A nanobody against a Roseivirga spongicola protein

The surface that our nanobody covered was a stretch of beta strands with loops at its edges, a mix of hydrophobic, small polar and charged side chains. It belonged to a carboxypeptidase-like regulatory domain-containing protein from Roseivirga spongicola. Every structure and binding effect here, however plausible, was computed and never measured.

The target sequence was: MNWHRPTFLFVTALALTFIGCSPTRYQRSGYDIRTKMEQTSFYDKGLNGKSKISGLVYSRTDSTFLEEAIIFYDKSSATPTNDKGEFSIDLAPGKYILTFRYLGHNTYVTKALKLEQNEHLIILLRLGTSVIE

The starting nanobody was: QVQLVETGGGLVQAGGSLRLSCAASGNIFNINGMGWYRQAPGKQRELVAAIVRDGSTLYADSVQGRFTISRDNAKNAVYLQMNSLTPEDTAVYFCNAFMIDYDERYEVYDYWGQGTQVTVSS

Backbone model:
Amino acid sequence: MNWHRPTFLFVTALALTFIGCSPTRYQRSGYDIRTKMEQTSFYDKGLNGKSKISGLVYSRTDSTFLEEAIIFYDKSSATPTNDKGEFSIDLAPGKYILTFRYLGHNTYVTKALKLEQNEHLIILLRLGTSVIE
Amino acid sequence: QVQLVETGGGLVQAGGSLRLSCAASGNIFNINGMGWYRQAPGKQRELVAAIVRDGSTLYADSVQGRFTISRDNAKNAVYLQMNSLTPEDTAVYFCNAFMIDYDERYEVYDYWGQGTQVTVSS
């Protein structure tokens, strides 16, 4: 596929007869080879039967922390990363699929993450880009 | 397809205010978030503000306390109230809609408006 994206705002001319569709970014859960995800977990009785996901998001391209990345963790909710690329989500035990979004990097959809009571899952995510360096 | 139409940009003196509007139309089911991004000359496009389906909001540090994002679900529209503007806010502002299709292998879609120019004179 193409590694560049047309800019919608720059196609104002009516001379383009059939360039009407915007490219759709599409990512499947867990298969973006430019994004690397590492995870580990431990049990913490302080969670009082709840679960927790926390982690760090940074760029695979230049190793910078990604501040204000958006992590969607259910159908209605999201949380951002802070200025050190850190996030934290308090959850009930269950299955979750996280979507990590940061402009200029690939969107990453995890595989299903099963969380048990008192489980604290830590994610280290290095987001890839569509641009080959 | 989702179509986004932005209005409300323009020229304003420092300290002034503007309100941007963005209306979404087309196949708008599963919009998980809408927001505003901006791109100043020679810079990368950056997040300004976002609003998630549950109503929670996110702001870039540089606009916190000065800008307010809001949503009208009946019109599928978002607004950006920009107060206390400075020349550093000069940019093209883009509306964005982000969608996750929870029924189809979690496909994600990113839609952009044409952008509207905001120019803040000193």

We numbered each chain sequentially, with no antibody numbering scheme. At the start, the binder's CDR2 lay along target residues Lys75 to Ala78, and its CDR3 reached across target Phe72, Thr99 and Arg101 to Tyr26. A script made each mutant from the best design so far, which we called the template.

1. The model said that L58I strengthened the interface with the target. In CDR2, Leu58 had rested against target Ile70 and Pro80, and isoleucine kept the same partners. Elsewhere, binder Val108 gained a backbone-to-backbone hydrogen bond with target Tyr26. Isoleucine branches closer to the main chain and may have fitted this hydrophobic patch more snugly, although the local contacts did not show why. The replacement went into the template.

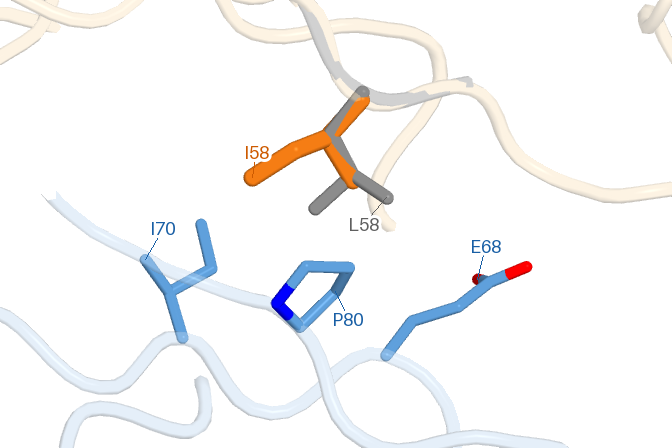
L58I is shown beside target Glu68, Ile70 and Pro80, with the old side chain in gray, the new one in orange and the target's residues in blue. Only one of the repeated predictions is pictured each time, with dashes for its possible hydrogen bonds; only those that persist from model to model count as bonds in the text.

2. What V52I did to predicted binding, relative to the template, was improve it. Val52, also in CDR2, had packed against target Ser77 and Ala78. Isoleucine kept both and reached Phe72 as well, while binder Arg105 no longer sat close to the like charge of target Arg28. We inferred that the extra carbon filled a little space while preserving valine's branched shape. We carried Ile52 forward alongside Ile58.

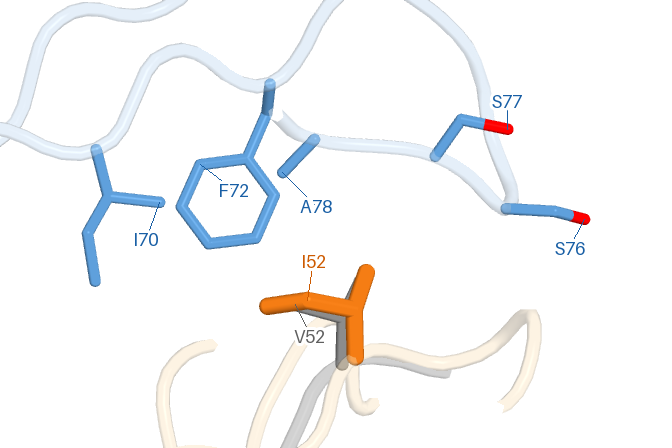
V52I is shown with target Ile70, Phe72, Ser76, Ser77 and Ala78.

3. For F98Y, the computed call was worse. Phe98 in CDR3 had lain against target Phe72, Thr99 and Arg101. Tyrosine held on to Phe72 and Arg101 but lost Thr99. Its hydroxyl adds length and polarity and found no hydrogen-bond partner on the target, which suggested a site suited to the plain phenyl ring. The template kept Phe98.

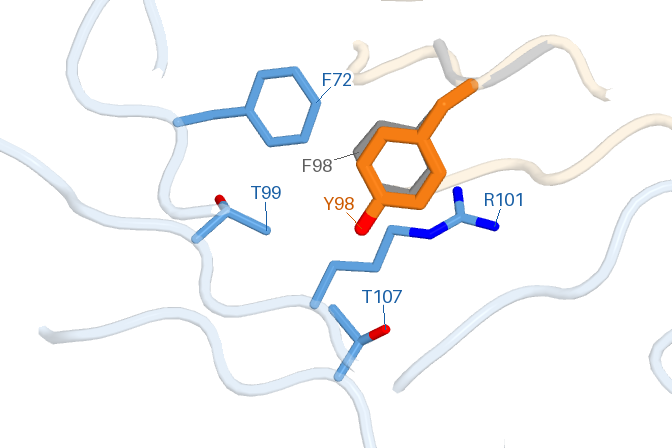
F98Y is shown with target Phe72, Thr99, Arg101 and Thr107, with the old binder laid onto the new pose.

4. When Y59H was modeled, the complex with the target was essentially unaffected. Tyr59 in CDR2 had only grazed target Glu68, and histidine did the same. With so little contact to gain or lose, exchanging one polar ring for another probably mattered little. We did not keep the replacement.

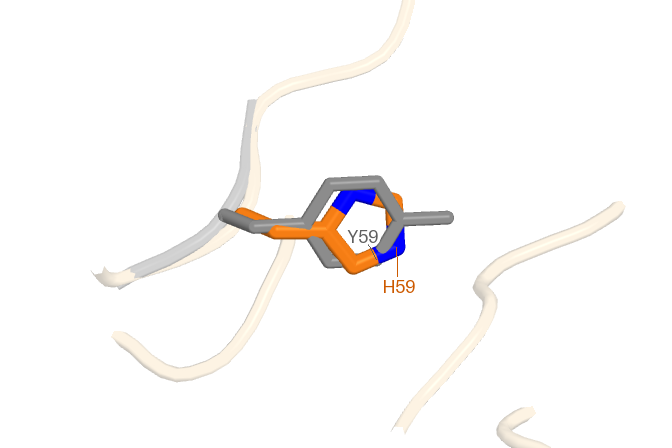
Y59H is shown with the old binder laid onto the new pose and no target residue near enough to be drawn.

5. The model said that R105S left the interface about as strong as before. Arg105 in CDR3 had merely brushed target Ser29, and serine made no lasting contact at all. Elsewhere, binder Tyr102 picked up packing against target Asp74. Removing a long, charged side chain at no apparent cost suggested that it had contributed little. The template stayed as it was.

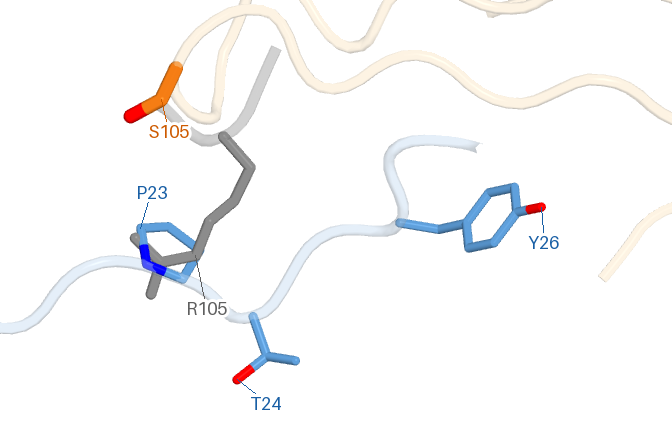
R105S is shown with target Pro23, Thr24 and Tyr26.

6. What A50G did to predicted binding was reduce it sharply. Ala50 in CDR2 had made only glancing contact with target Ile70. Glycine lost even that, and the binder shifted on the target. So faint a contact hardly explained so large an effect. Glycine removes a methyl group and loosens the backbone, so the alanine may have been supporting the shape of the binding surface. We kept Ala50.

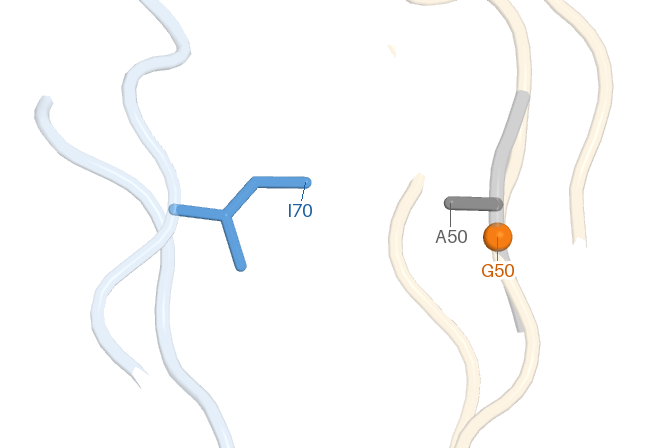
A50G is shown with target Ile70.

7. For D54K, the computed call was far worse. Asp54 in CDR2 had packed against target Ser76, joined it through a backbone-to-backbone hydrogen bond, and hydrogen-bonded to Ser77. Lysine retained only the packing. It also reversed the charge and put a long, flexible chain near target Lys75. We inferred that this serine-bearing edge preferred a short, acidic side chain, and Asp54 stayed.

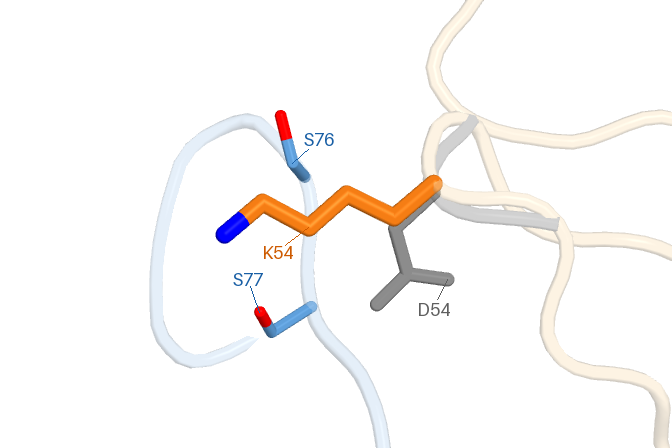
D54K is shown with target Ser76 and Ser77, with the old binder laid onto the new pose.

8. When I52L was modeled, the complex was strongly destabilized. Ile52 had touched target Phe72, Ser77 and Ala78, whereas leucine reached only Ala78 and the binder moved. The hydrogen bonds from binder Tyr37 to target Arg101 and from binder Asp54 to target Ser77 disappeared. New packing of binder Val108 on target Ser29 and binder Tyr109 on target Tyr26 did not compensate. Leucine and isoleucine are the same size, so shape was the likely cause: valine and isoleucine both branch at the beta carbon, and leucine branches farther out. The template retained Ile52.

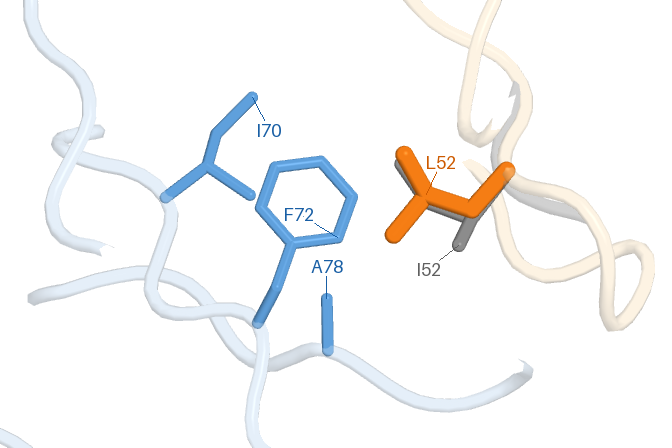
I52L is shown with target Ile70, Phe72 and Ala78, with the old binder laid onto the new pose.

9. The model said that N32L greatly weakened the interface. Asn32 in CDR1 had packed on target Phe72, and leucine kept that contact and added Ser76. But the binder settled differently, and its Tyr37 and Asn96 both lost their hydrogen bonds to target Arg101. In exchange, binder Leu4 made a backbone hydrogen bond to target Ser22, and binder Tyr109 and Tyr111 met target Tyr26 and Thr24, respectively. The bulkier, nonpolar side chain seemed to have bought peripheral contacts at the expense of the polar ones around Arg101. We kept Asn32.

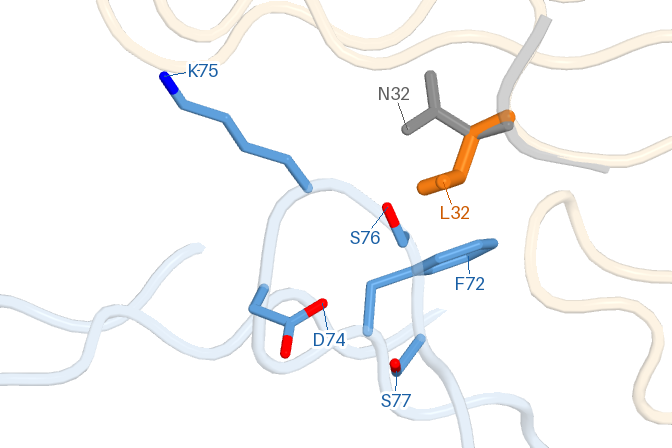
N32L is shown with target Phe72, Asp74, Lys75, Ser76 and Ser77, with the old binder laid onto the new pose.

10. What F98H did to predicted binding was cut it severely. Like tyrosine before it, histidine stayed against target Phe72 and Arg101 and lost Thr99. Framework residue Leu47 gained a contact with target Ile70, but that did not rescue the mutant. The smaller, more polar ring probably covered this patch less well than phenylalanine, which remained in the template.

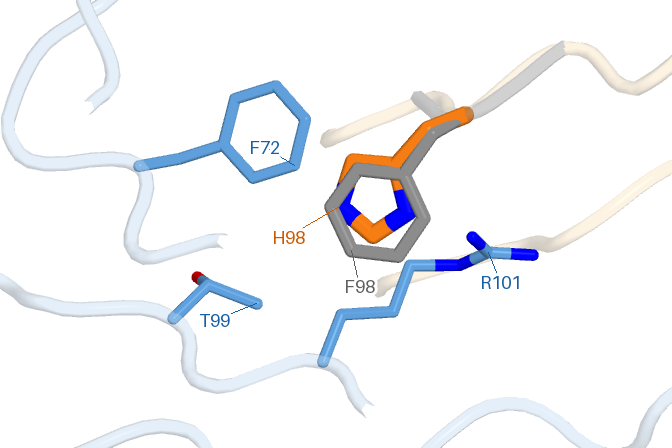
F98H is shown with target Phe72, Thr99 and Arg101, with the old binder laid onto the new pose.

11. For E107I, the computed call was much worse. Glu107 in CDR3 had packed against target Tyr26, and so did isoleucine, so the contacts did not explain the result. The negative charge may have suited a region of the target that carries several arginines, or the branched side chain may have strained the loop. We left Glu107 in place.

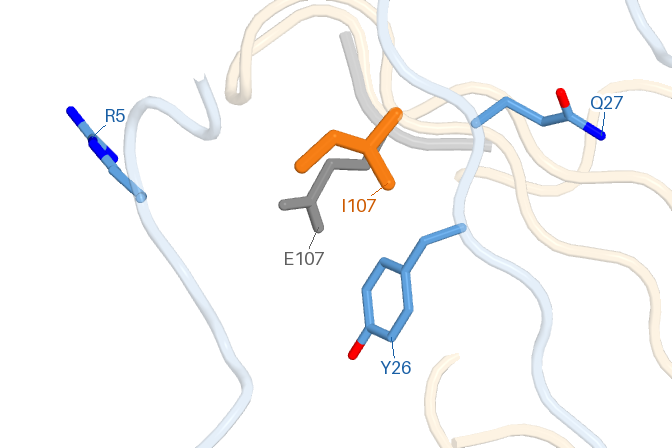
E107I is shown with target Arg5, Tyr26 and Gln27, with the old binder laid onto the new pose.

12. When D54Q was modeled, the complex was heavily destabilized. Yet glutamine reproduced what aspartate had done: the packing and backbone hydrogen bond with target Ser76, and the hydrogen bond to Ser77. Lost hydrogen bonds therefore could not be the whole story at this position. Glutamine and lysine are both longer than aspartate and both lack its negative charge, so length, charge or both probably mattered. Asp54 stayed again.

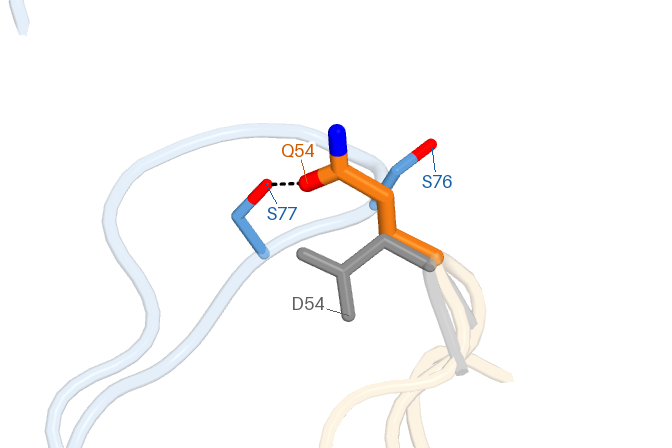
D54Q is shown with target Ser76 and Ser77, with the old binder laid onto the new pose.

13. The model said that F98I weakened the interface. Isoleucine touched target Phe72 and Arg101 but, like tyrosine and histidine, let go of Thr99. Being hydrophobic was apparently not enough. We inferred that a flat, nonpolar ring of phenylalanine's size was the best match for the space among these target residues, and we kept Phe98.

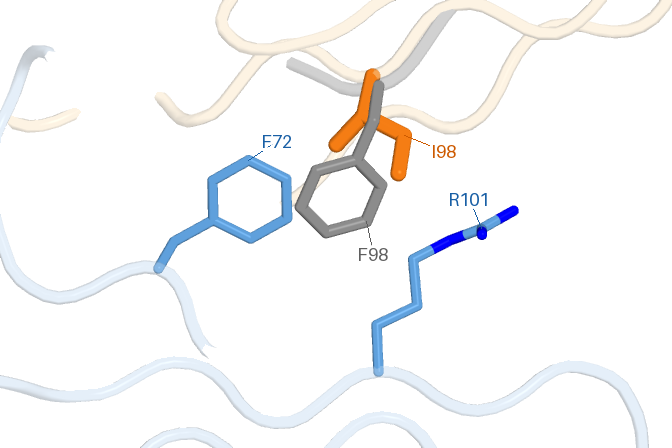
F98I is shown with target Phe72 and Arg101, with the old binder laid onto the new pose.

14. What G33S did to predicted binding was improve it. Gly33 in CDR1 had scarcely reached target Phe72, whereas serine packed against the ring. At the same time, binder Ile52 lost its own contact with Phe72. A small side chain may have filled a gap there, and it may also have steadied a backbone that glycine left flexible. Ser33 joined Ile52 and Ile58 in the template.

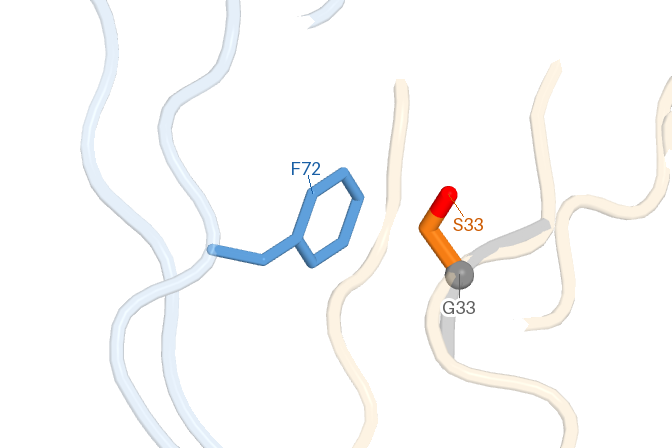
G33S is shown with target Phe72, with the old binder laid onto the new pose.

15. For Y102F, the computed call was worse. Tyr102 in CDR3 had packed on target Lys75 and hydrogen-bonded to the backbone of Asp74. Phenylalanine preserved the packing but, lacking the hydroxyl, lost the hydrogen bond, which was the likely cost. A hydroxyl that had been unwelcome at position 98 had a partner here. We kept Tyr102.

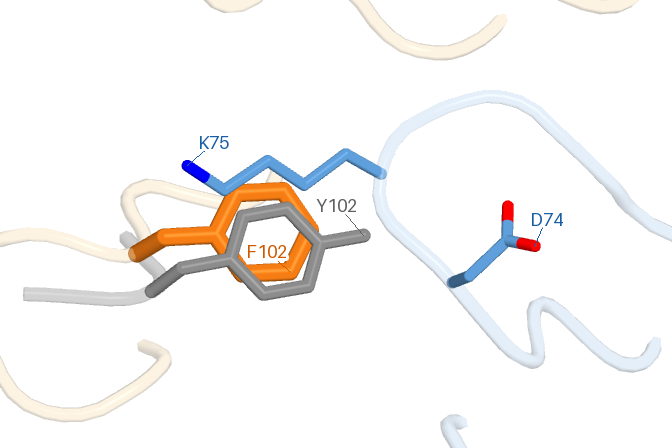
Y102F is shown with target Asp74 and Lys75.

The best design overall was G33S+V52I+L58I. It was predicted to bind far better than the starting nanobody, and its interface was modeled with confidence.

Its sequence was: QVQLVETGGGLVQAGGSLRLSCAASGNIFNINSMGWYRQAPGKQRELVAAIIRDGSTIYADSVQGRFTISRDNAKNAVYLQMNSLTPEDTAVYFCNAFMIDYDERYEVYDYWGQGTQVTVSS

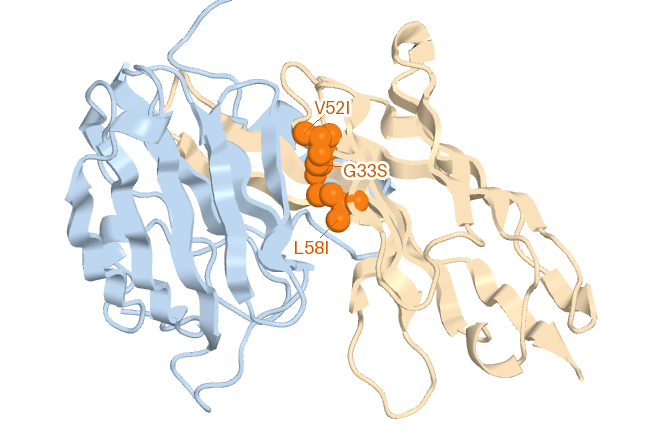
The whole final complex is shown with the target in pale blue, the binder in pale orange and the side chains that differ from the start as orange spheres.

So what did this target want from a binder? The predictions favored close, well-shaped packing on its strands. Around target Phe72, that meant Phe98, which also spanned Thr99 and Arg101, together with Asn32 and a small serine at binder position 33. They favored beta-branched isoleucine at position 52, against target Ser77 and Ala78, and at position 58, against Ile70 and Pro80, with alanine retained at position 50.

Among polar residues, the predictions favored short, acidic Asp54 beside target Ser76 and Ser77, the Tyr102 hydroxyl at the backbone of target Asp74, and Glu107, for reasons that stayed unclear. Target Arg101 was held by hydrogen bonds from binder Tyr37 and Asn96 and a salt bridge from Asp110, although none of these was tested directly. Binder positions 59 and 105 tolerated the replacements tried.

The things to avoid, by these predictions, were leucine at 32 or 52 and glycine at 50, all of which moved the binder, along with longer, non-acidic side chains at 54, isoleucine at 107, phenylalanine at 102, and tyrosine, histidine or isoleucine at 98.